User: What is the target, and where does the binder sit?

Target: MEDYQLRILSLKNKGYCCSQIMVQLALDLLEKDNEELVNSMKGLCNGLQSGELCGCLSAGAVALTMLLPEDDVRATMELVDWFHNTYGTVNCSELLEGKVKAEVCPAILCRTYEKIREIYDELAD

Starting binder: VSPEQLRDNTLWAMYLYADSLIREIAREDPARGARARRRWEAPSAERLELERRLERTGDLEPVMRALRRMIAALERP

Backbone model:
């Protein structure tokens, strides 16, 4: 299991949702702490608490702004385009249709985090 | 930790383990990894029934046992 996947499990066991985990992973990369920011991401949990916009994607956009503040618009557009192309929808309820949440959400979290890392590596230099 | 949260956390661990295993297979043999990924990500009536059973009974052990078998099957050609 990858080191970041072990970190995801540790954060999940603390009660964090996908959006909180994503932002905490970004903070880890920056070697910073910001508990208030992580707590604030709770509003994005479970698709805006309403099955709407995926929390992995929305918090991923926040993470890219944290990691790439001078390229945030370009990086965010690239992430959203990739997500649409990969999953066909950004909507939490549609992503989960006919599937188990535990099967879908951690997989999306992992792939989205890896795409963010790819974008970061590409644009930071 | 509530019993519901513990069950959800345990399921996350199982599904992340499956993903990790598929990634390891793909590193050694990309074509075999791609087949394992397609098989795992295909809709599964068995996994859906396991989740319904878990919701109905709250009993994690038979669900874990079945998931371990299904994940172990990913290593076979």
């Amino acid at each position: 299991m990858e080191d970041y996947q072990l970190r995801i499990l540790s954060l999940k066991n603390k009660g964090y949702c996908c959006s909180q985990i994503m932002v905490q992973l970004a903070l880890d990369l920056l070697e910073k702490d910001n508990e208030e920011l992580v707590n604030s991401m709770k509003g994005l949990c479970n698709g805006l608490q309403s099955g709407e916009l995926c929390g992995c994607l929305s918090a991923g956009a926040v993470a890219l702004t944290m990691l790439l503040p001078e390229d945030d618009v370009r990086a965010t557009m690239e992430l959203v385009d990739w997500f649409h192309n990969t999953y066909g929808t950004v909507n939490c309820s549609e992503l989960l249709e006919g599937k188990v949440k535990a099967e879908v959400c951690p997989a999306i979290l992992c792939r989205t985090y890896e795409k963010i890392r790819e974008i970061y590596d590409e644009l930071a230099d | 930790v509530s019993p519901e949260q513990l069950r959800d956390n345990t399921l996350w661990a199982m599904y992340l383990y499956a993903d990790s295993l598929i990634r390891e297979i793909a590193r050694e043999d990309p074509a075999r990894g791609a087949r394992a990924r397609r098989r795992w990500e295909a809709p599964s009536a068995e996994r859906l029934e396991l989740e319904r059973r878990l919701e109905r009974t709250g009993d994690l052990e038979p669900v874990m046992r079945a998931l371990r078998r299904m994940i172990a099957a990913l290593e076979r050609p």

Reply: The target is a C_GCAxxG_C_C family protein from Clostridia. The site combines its N-terminal helix with a loop and helical stretch around Gly98 to Arg111, and the binder faces it with two helices. All structures and binding outcomes here are in silico predictions, with designs judged by a model's interface score.

User: Each trial changes the incumbent, the best binder so far. What does p.Trp12Leu do to the starting design?

Reply: Predicted affinity decreases sharply. Trp12, on the binder's first helix, lies against the target's Ile8, Lys12, Ile21, Ala102, Cys105, Pro106 and Leu109. With leucine, no reliable bound arrangement emerges, probably because it is too small to fill this largely hydrophobic pocket.

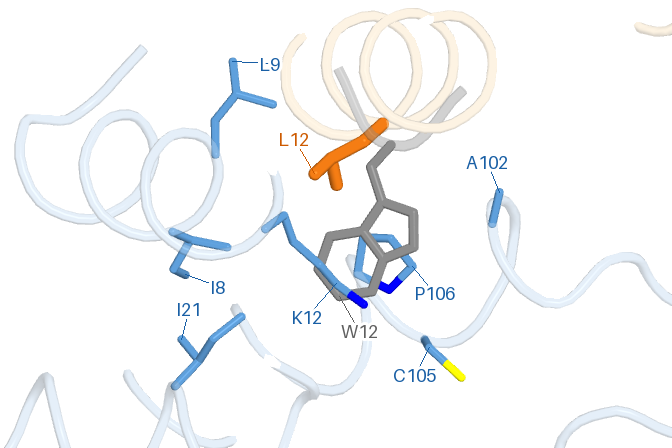
The change p.Trp12Leu near target Ile8, Lys12 and Pro106, with the old side chain gray, the new one orange and target residues blue. Dashes in these pictures mark polar contacts in a single prediction; the text goes by what most predictions agree on, which may be fewer bonds.

User: What about p.Ser20Leu?

Reply: It brings a large predicted loss. Ser20, further along that helix, hydrogen bonds to the backbone of target Met1. Leucine touches target Met1 and Gln5 but cannot make that bond, and binder Arg27 loses its salt bridge to target Glu2. A small polar group seems to fit better here.

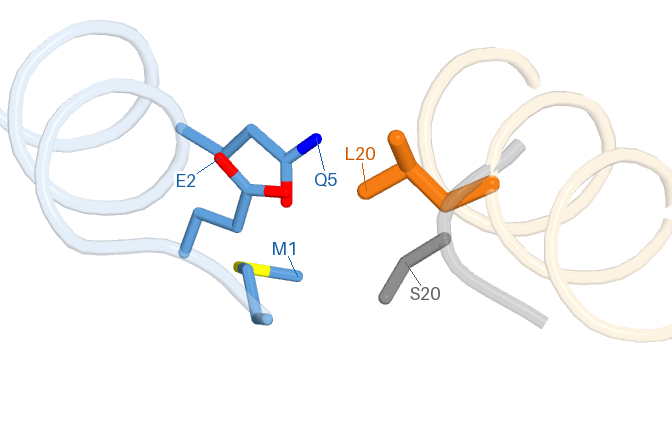
The change p.Ser20Leu beside target Met1, Glu2 and Gln5.

User: And p.Asn9Gln?

Reply: This is predicted to weaken binding. The binder's Asn9 rests on target Lys12 and hydrogen bonds to it. Glutamine, one carbon longer, bonds to the backbone of target Asn13 instead, apparently a poorer use of the amide.

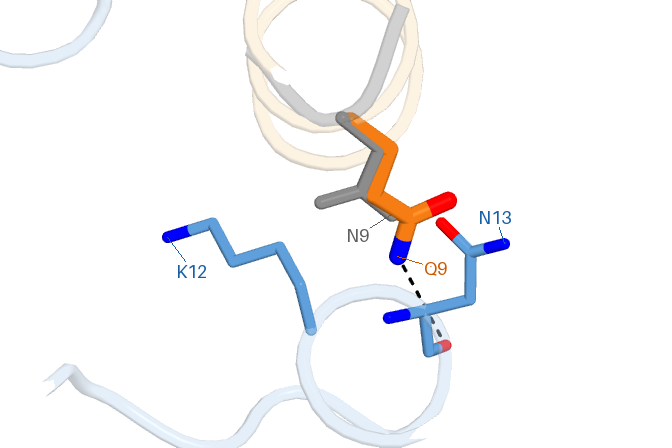
The change p.Asn9Gln with target Lys12 and Asn13.

User: How does p.Tyr15Asn fare?

Reply: Predicted affinity is essentially unchanged, and the incumbent stays. Binder Tyr15 lies over target Ala102 and Glu103. Asparagine still touches Glu103 and hydrogen bonds to the Ala102 backbone, which may make up for the missing ring.

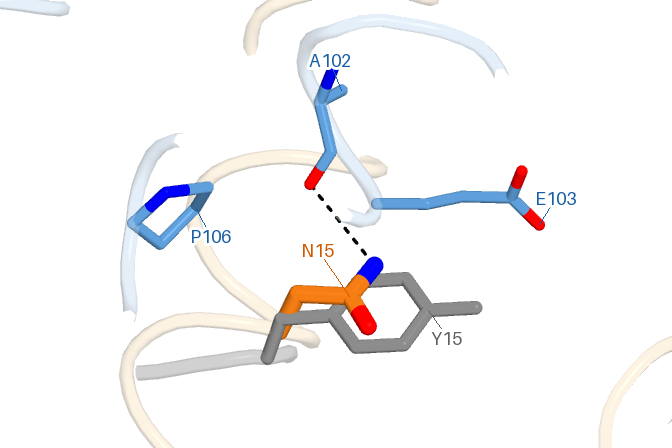
The change p.Tyr15Asn near target Ala102, Glu103 and Pro106.

User: What happens with p.Glu51Asp?

Reply: It is superior by the score and becomes the incumbent. Position 51, on the binder's second helix, touches target Val100 with either side chain. The charge is kept and the reach shortened, but the contacts do not explain the gain.

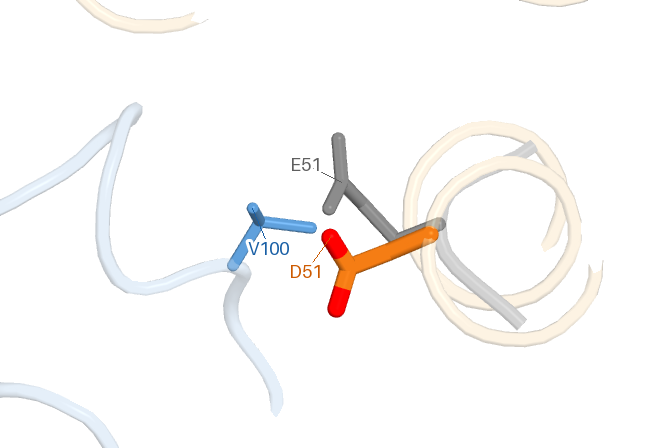
The change p.Glu51Asp beside target Val100.

User: What does p.Leu16Gln do?

Reply: It is expected to reduce affinity greatly. Leu16, a helical turn from the binder's Trp12, nestles against target Leu9 and Pro106. Glutamine leaves the model without a dependable placement, suggesting that this greasy patch tolerates a polar amide poorly.

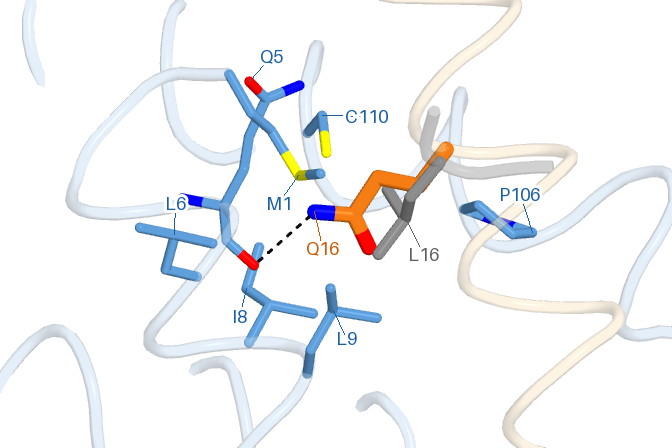
The change p.Leu16Gln among target Gln5, Leu9, Pro106 and Cys110.

User: And p.Val1Gln + p.Asp8Glu?

Reply: Predicted affinity increases, and both changes carry forward. The binder's N-terminal Val1 has no stable partner, whereas Gln1 hydrogen bonds to the backbone of target Asn13. On the first helix, binder Asp8 pairs with target Lys12; the longer Glu8 keeps that salt bridge, lies along the lysine and also reaches target Lys101. Either change, or both, could be responsible.

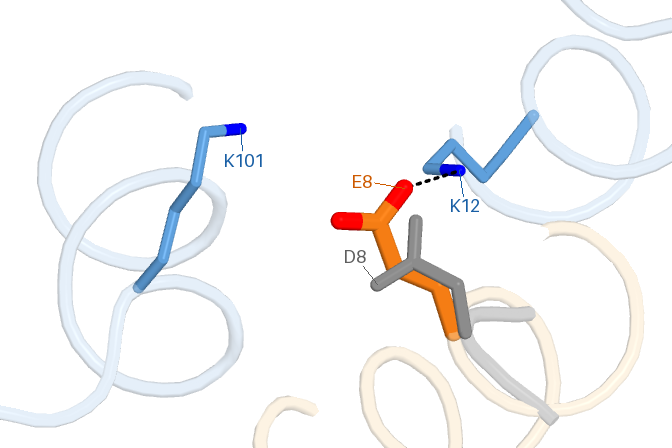
The change p.Asp8Glu with target Lys12 and Lys101.

User: How about p.Trp12Phe?

Reply: The variant is inferior by the score. Phenylalanine retains target Ile8, Lys12 and Pro106 but lacks tryptophan's contacts with Cys18, Ile21, Ala102 and Leu109. A single ring seems to hold the binder in place while filling only part of the pocket.

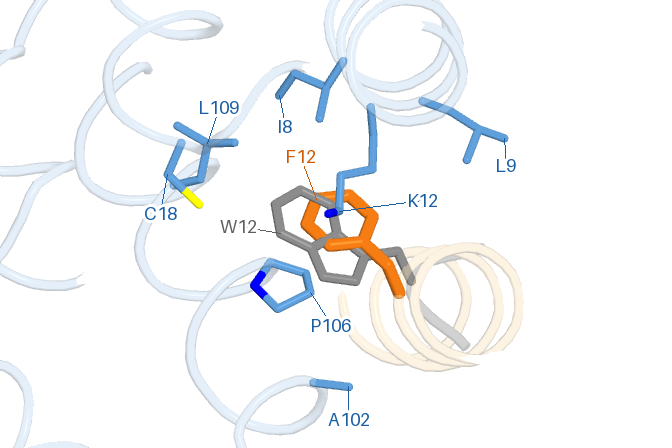
The change p.Trp12Phe among target Ile8, Lys12, Cys18, Pro106 and Leu109.

User: What comes of p.Asp51Ala?

Reply: The result is a predicted loss. Alanine touches target Val100 just as aspartate does, so the contacts give no reason. Since aspartate outranks both glutamate and alanine, length and charge may both matter.

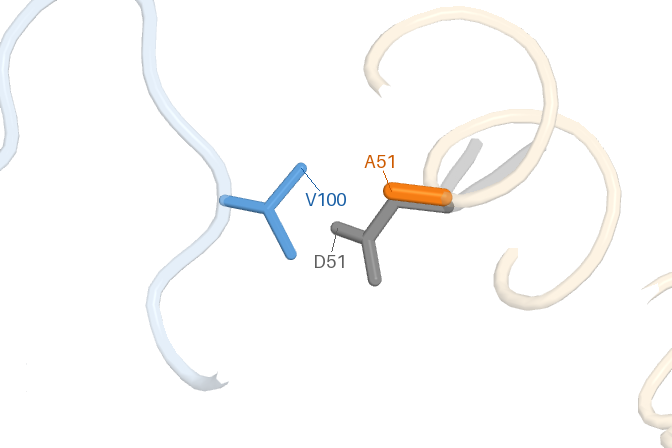
The change p.Asp51Ala next to target Val100.

User: And p.Trp12Tyr?

Reply: Predicted affinity decreases. Like phenylalanine, tyrosine reaches target Ile8, Lys12 and Pro106 and misses the rest of the pocket. Binder Glu8 also loses its bridge to target Lys101. A hydroxyl appears to be no substitute for tryptophan's second ring.

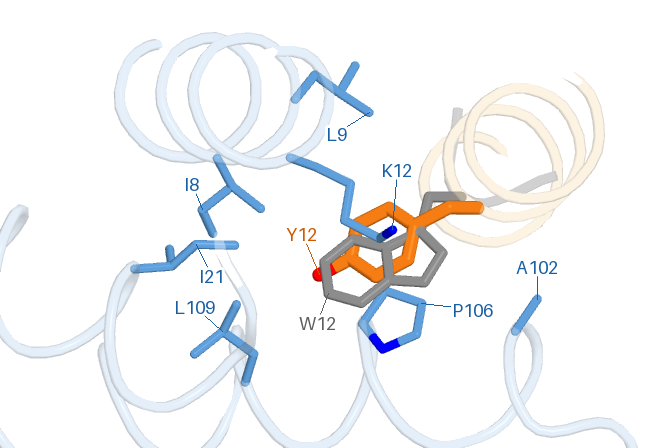
The change p.Trp12Tyr among target Ile8, Lys12, Ile21, Pro106 and Leu109.

User: What is the effect of p.Asn9Asp?

Reply: It is predicted to weaken binding substantially. In the incumbent, Asn9 hydrogen bonds to target Lys12 and Asn13. Aspartate forms a salt bridge with Lys12 but lets go of Asn13, while binder Gln1 and Glu8 lose their links to target Asn13 and Lys101. Aspartate lacks the amide's hydrogen bond donor, and it may compete with binder Glu8 for the same lysine.

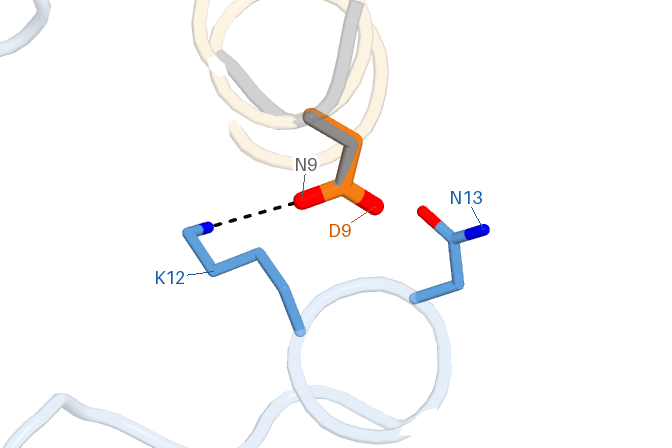
The change p.Asn9Asp beside target Lys12 and Asn13.

User: How does p.Arg23Phe compare?

Reply: It yields a predicted gain and joins the incumbent. Arg23, late in the binder's first helix, forms a salt bridge with target Glu114. Phenylalanine lies against target Arg111 instead, and an aromatic face plausibly suits that arginine better than another positive charge does. Contacts shift nearby too: binder Leu16 leaves target Pro106 for Met1 and Gln5, and binder Tyr17 meets target Met1.

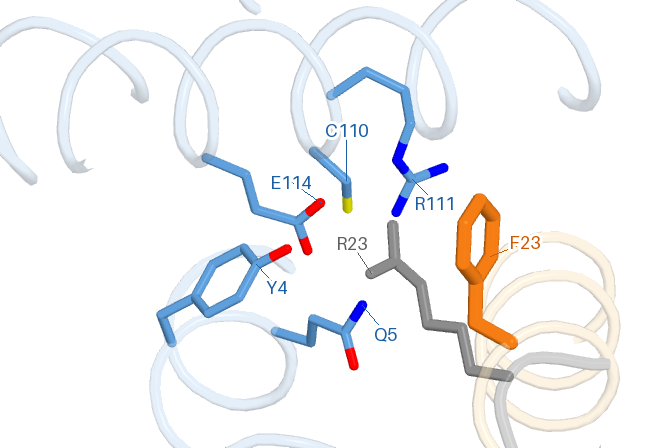
The change p.Arg23Phe near target Cys110, Arg111 and Glu114.

User: What about p.Arg47Lys?

Reply: This is expected to reduce affinity. Arg47, on the binder's second helix, forms a salt bridge with target Glu103, and so does lysine. Arginine's broader charged group may hold the carboxylate better, though the variant also loses contacts elsewhere, including binder Glu8 with target Lys101.

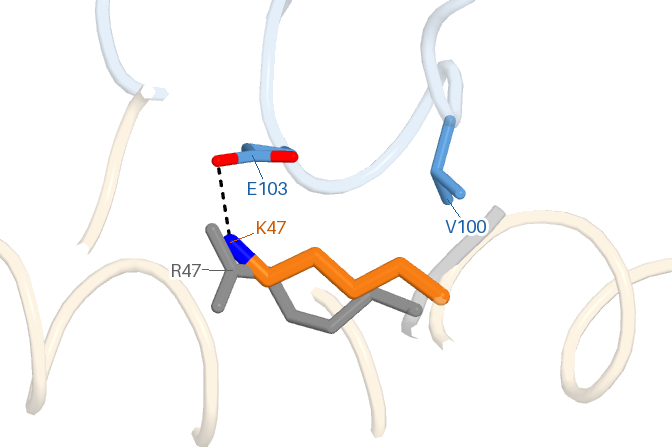
The change p.Arg47Lys with target Val100 and Glu103.

User: And p.Trp40Tyr?

Reply: Predicted affinity decreases steeply. Trp40, also on the binder's second helix, hydrogen bonds to target Glu103, whereas tyrosine only grazes it. Binder Arg37 also ends up near the like charge of target Arg111. The indole NH seems positioned for Glu103 in a way the tyrosine hydroxyl is not.

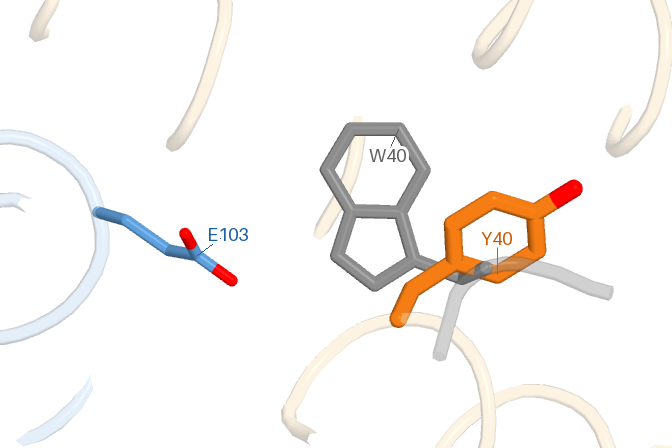
The change p.Trp40Tyr beside target Glu103.

User: What happens with p.Gln5Ile + p.Leu16Pro?

Reply: The pair is far inferior by the score, with no trustworthy docked structure. Before the changes, binder Gln5 only brushes target Lys12, while binder Leu16 covers target Met1, Gln5 and Leu9. Proline tends to disrupt a helix, making it the likelier cause, but this trial cannot separate the two.

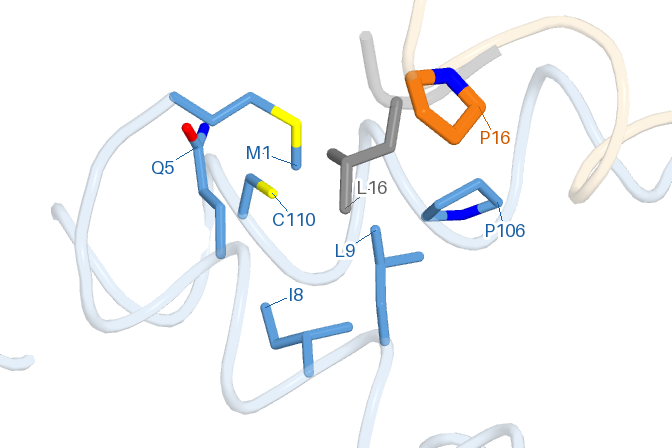
The change p.Leu16Pro, with the variant laid onto the earlier design's pose, near target Met1, Gln5, Leu9 and Pro106.

User: How about p.Tyr15Met?

Reply: The predicted loss is large. Binder Tyr15 now spans target Val100, Ala102 and Glu103. Methionine keeps Glu103 and touches Pro106 but leaves Val100 and Ala102. Asparagine was tolerated in an earlier incumbent, so losing the ring is probably not the whole reason; methionine offers neither a ring nor asparagine's bond to the target backbone.

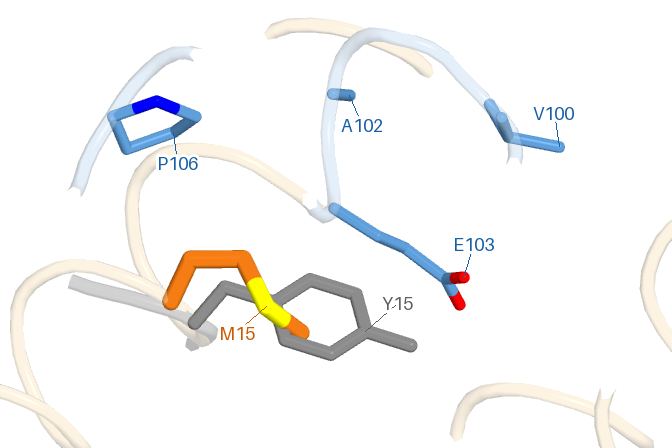
The change p.Tyr15Met with target Val100, Ala102, Glu103 and Pro106.

User: And p.Leu16Gln + p.Leu48His?

Reply: Together they are predicted to weaken binding greatly. Binder Gln16 hydrogen bonds to the backbone of target Gln5 and touches Leu9, Pro106 and Cys110, but leaves Met1. On the second helix, binder Leu48 rests on target Gly98, Lys99 and Val100, where histidine finds no lasting contact. Both changes make a nonpolar contact polar. Since p.Leu16Gln alone already fared badly, the cost of histidine remains uncertain.

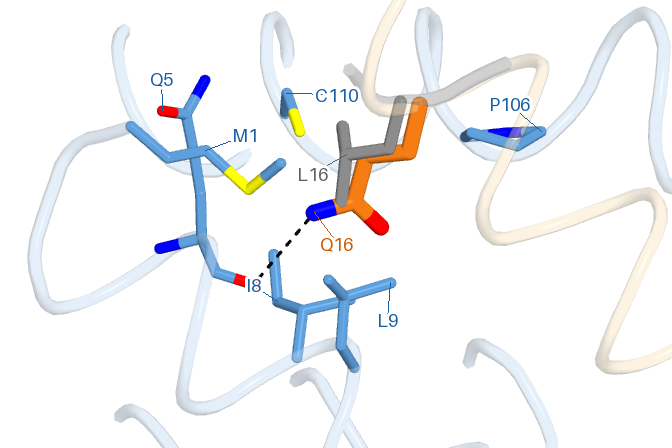
The change p.Leu16Gln near target Met1, Gln5, Leu9, Pro106 and Cys110.

User: What does p.Tyr17Ala do?

Reply: It is inferior by the score. Binder Tyr17 leans on target Met1, which alanine scarcely reaches, and neighboring Leu16 slips from target Met1 and Gln5 back to Pro106. The ring probably helps cover the target's N-terminus.

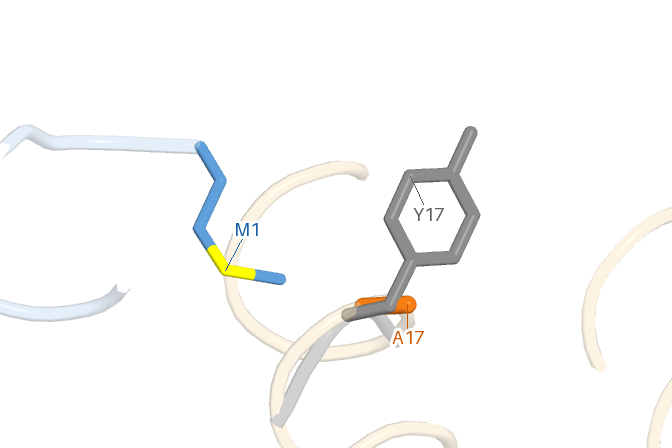
The change p.Tyr17Ala beside target Met1.

User: And p.Ala13Lys + p.Leu16Asn?

Reply: Predicted affinity decreases drastically, and the model finds no convincing complex. Binder Ala13 and Leu16 both touch target Leu9. A long charged lysine could crowd that spot, and a short polar asparagine could leave it uncovered, but their effects cannot be told apart here.

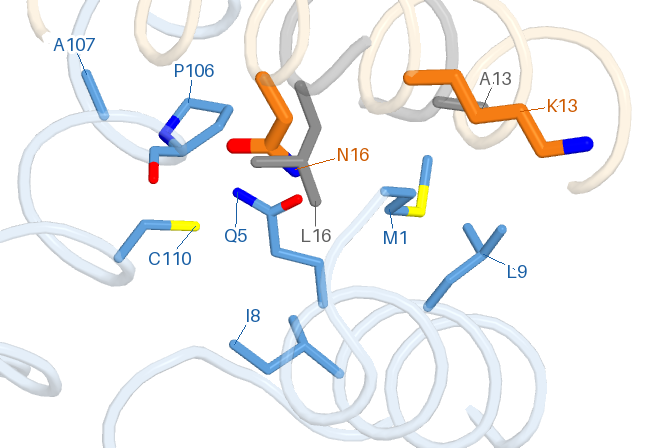
The changes p.Ala13Lys + p.Leu16Asn near target Gln5, Leu9 and Pro106.

User: Which design is best overall?

Reply: The incumbent carrying p.Val1Gln + p.Asp8Glu + p.Arg23Phe + p.Glu51Asp is far superior to the start by the score, and its interface is predicted with confidence.

Final binder: QSPEQLRENTLWAMYLYADSLIFEIAREDPARGARARRRWEAPSAERLELDRRLERTGDLEPVMRALRRMIAALERP

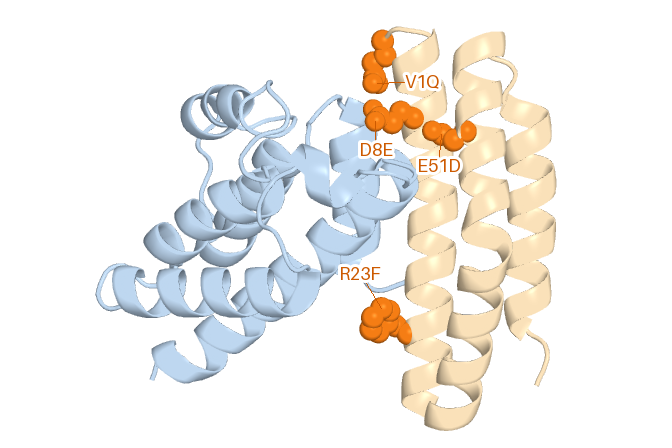
The whole final complex, with the target pale blue, the binder pale orange and the side chains that differ from the start as orange spheres.

User: What does this target want from a binder?

Reply: The predictions favor a hydrophobic center on the binder's first helix. Trp12 fills the pocket lined by target Ile8, Ile21, Pro106 and Leu109 better than any smaller replacement tried. Leu16 covers target Leu9, and every variant replacing it fares far worse, though most carry a second change.

Around that center, they favor the short neutral amide of binder Asn9 at target Lys12, and Glu8, as tested together with Gln1, reaching target Lys12 and Lys101. Binder Tyr17 and the small polar Ser20 suit the target's N-terminus, and Phe23 suits target Arg111. Binder position 15 accepts tyrosine or, in an earlier design, asparagine.

On the second helix, they favor Trp40 and Arg47 as partners for target Glu103, and Asp51 beside target Val100. Binder Leu48 covers the same target loop, though its role is not tested alone.

The things to avoid are a smaller side chain at binder position 12, 17 or 40, a polar residue or proline at 16, an acid or longer amide at 9, leucine at 20, methionine at 15, lysine at 47 and alanine at 51. A salt bridge alone is no guarantee of better predicted affinity: the design improves when one is traded away at position 23 and worsens when one is added at position 9.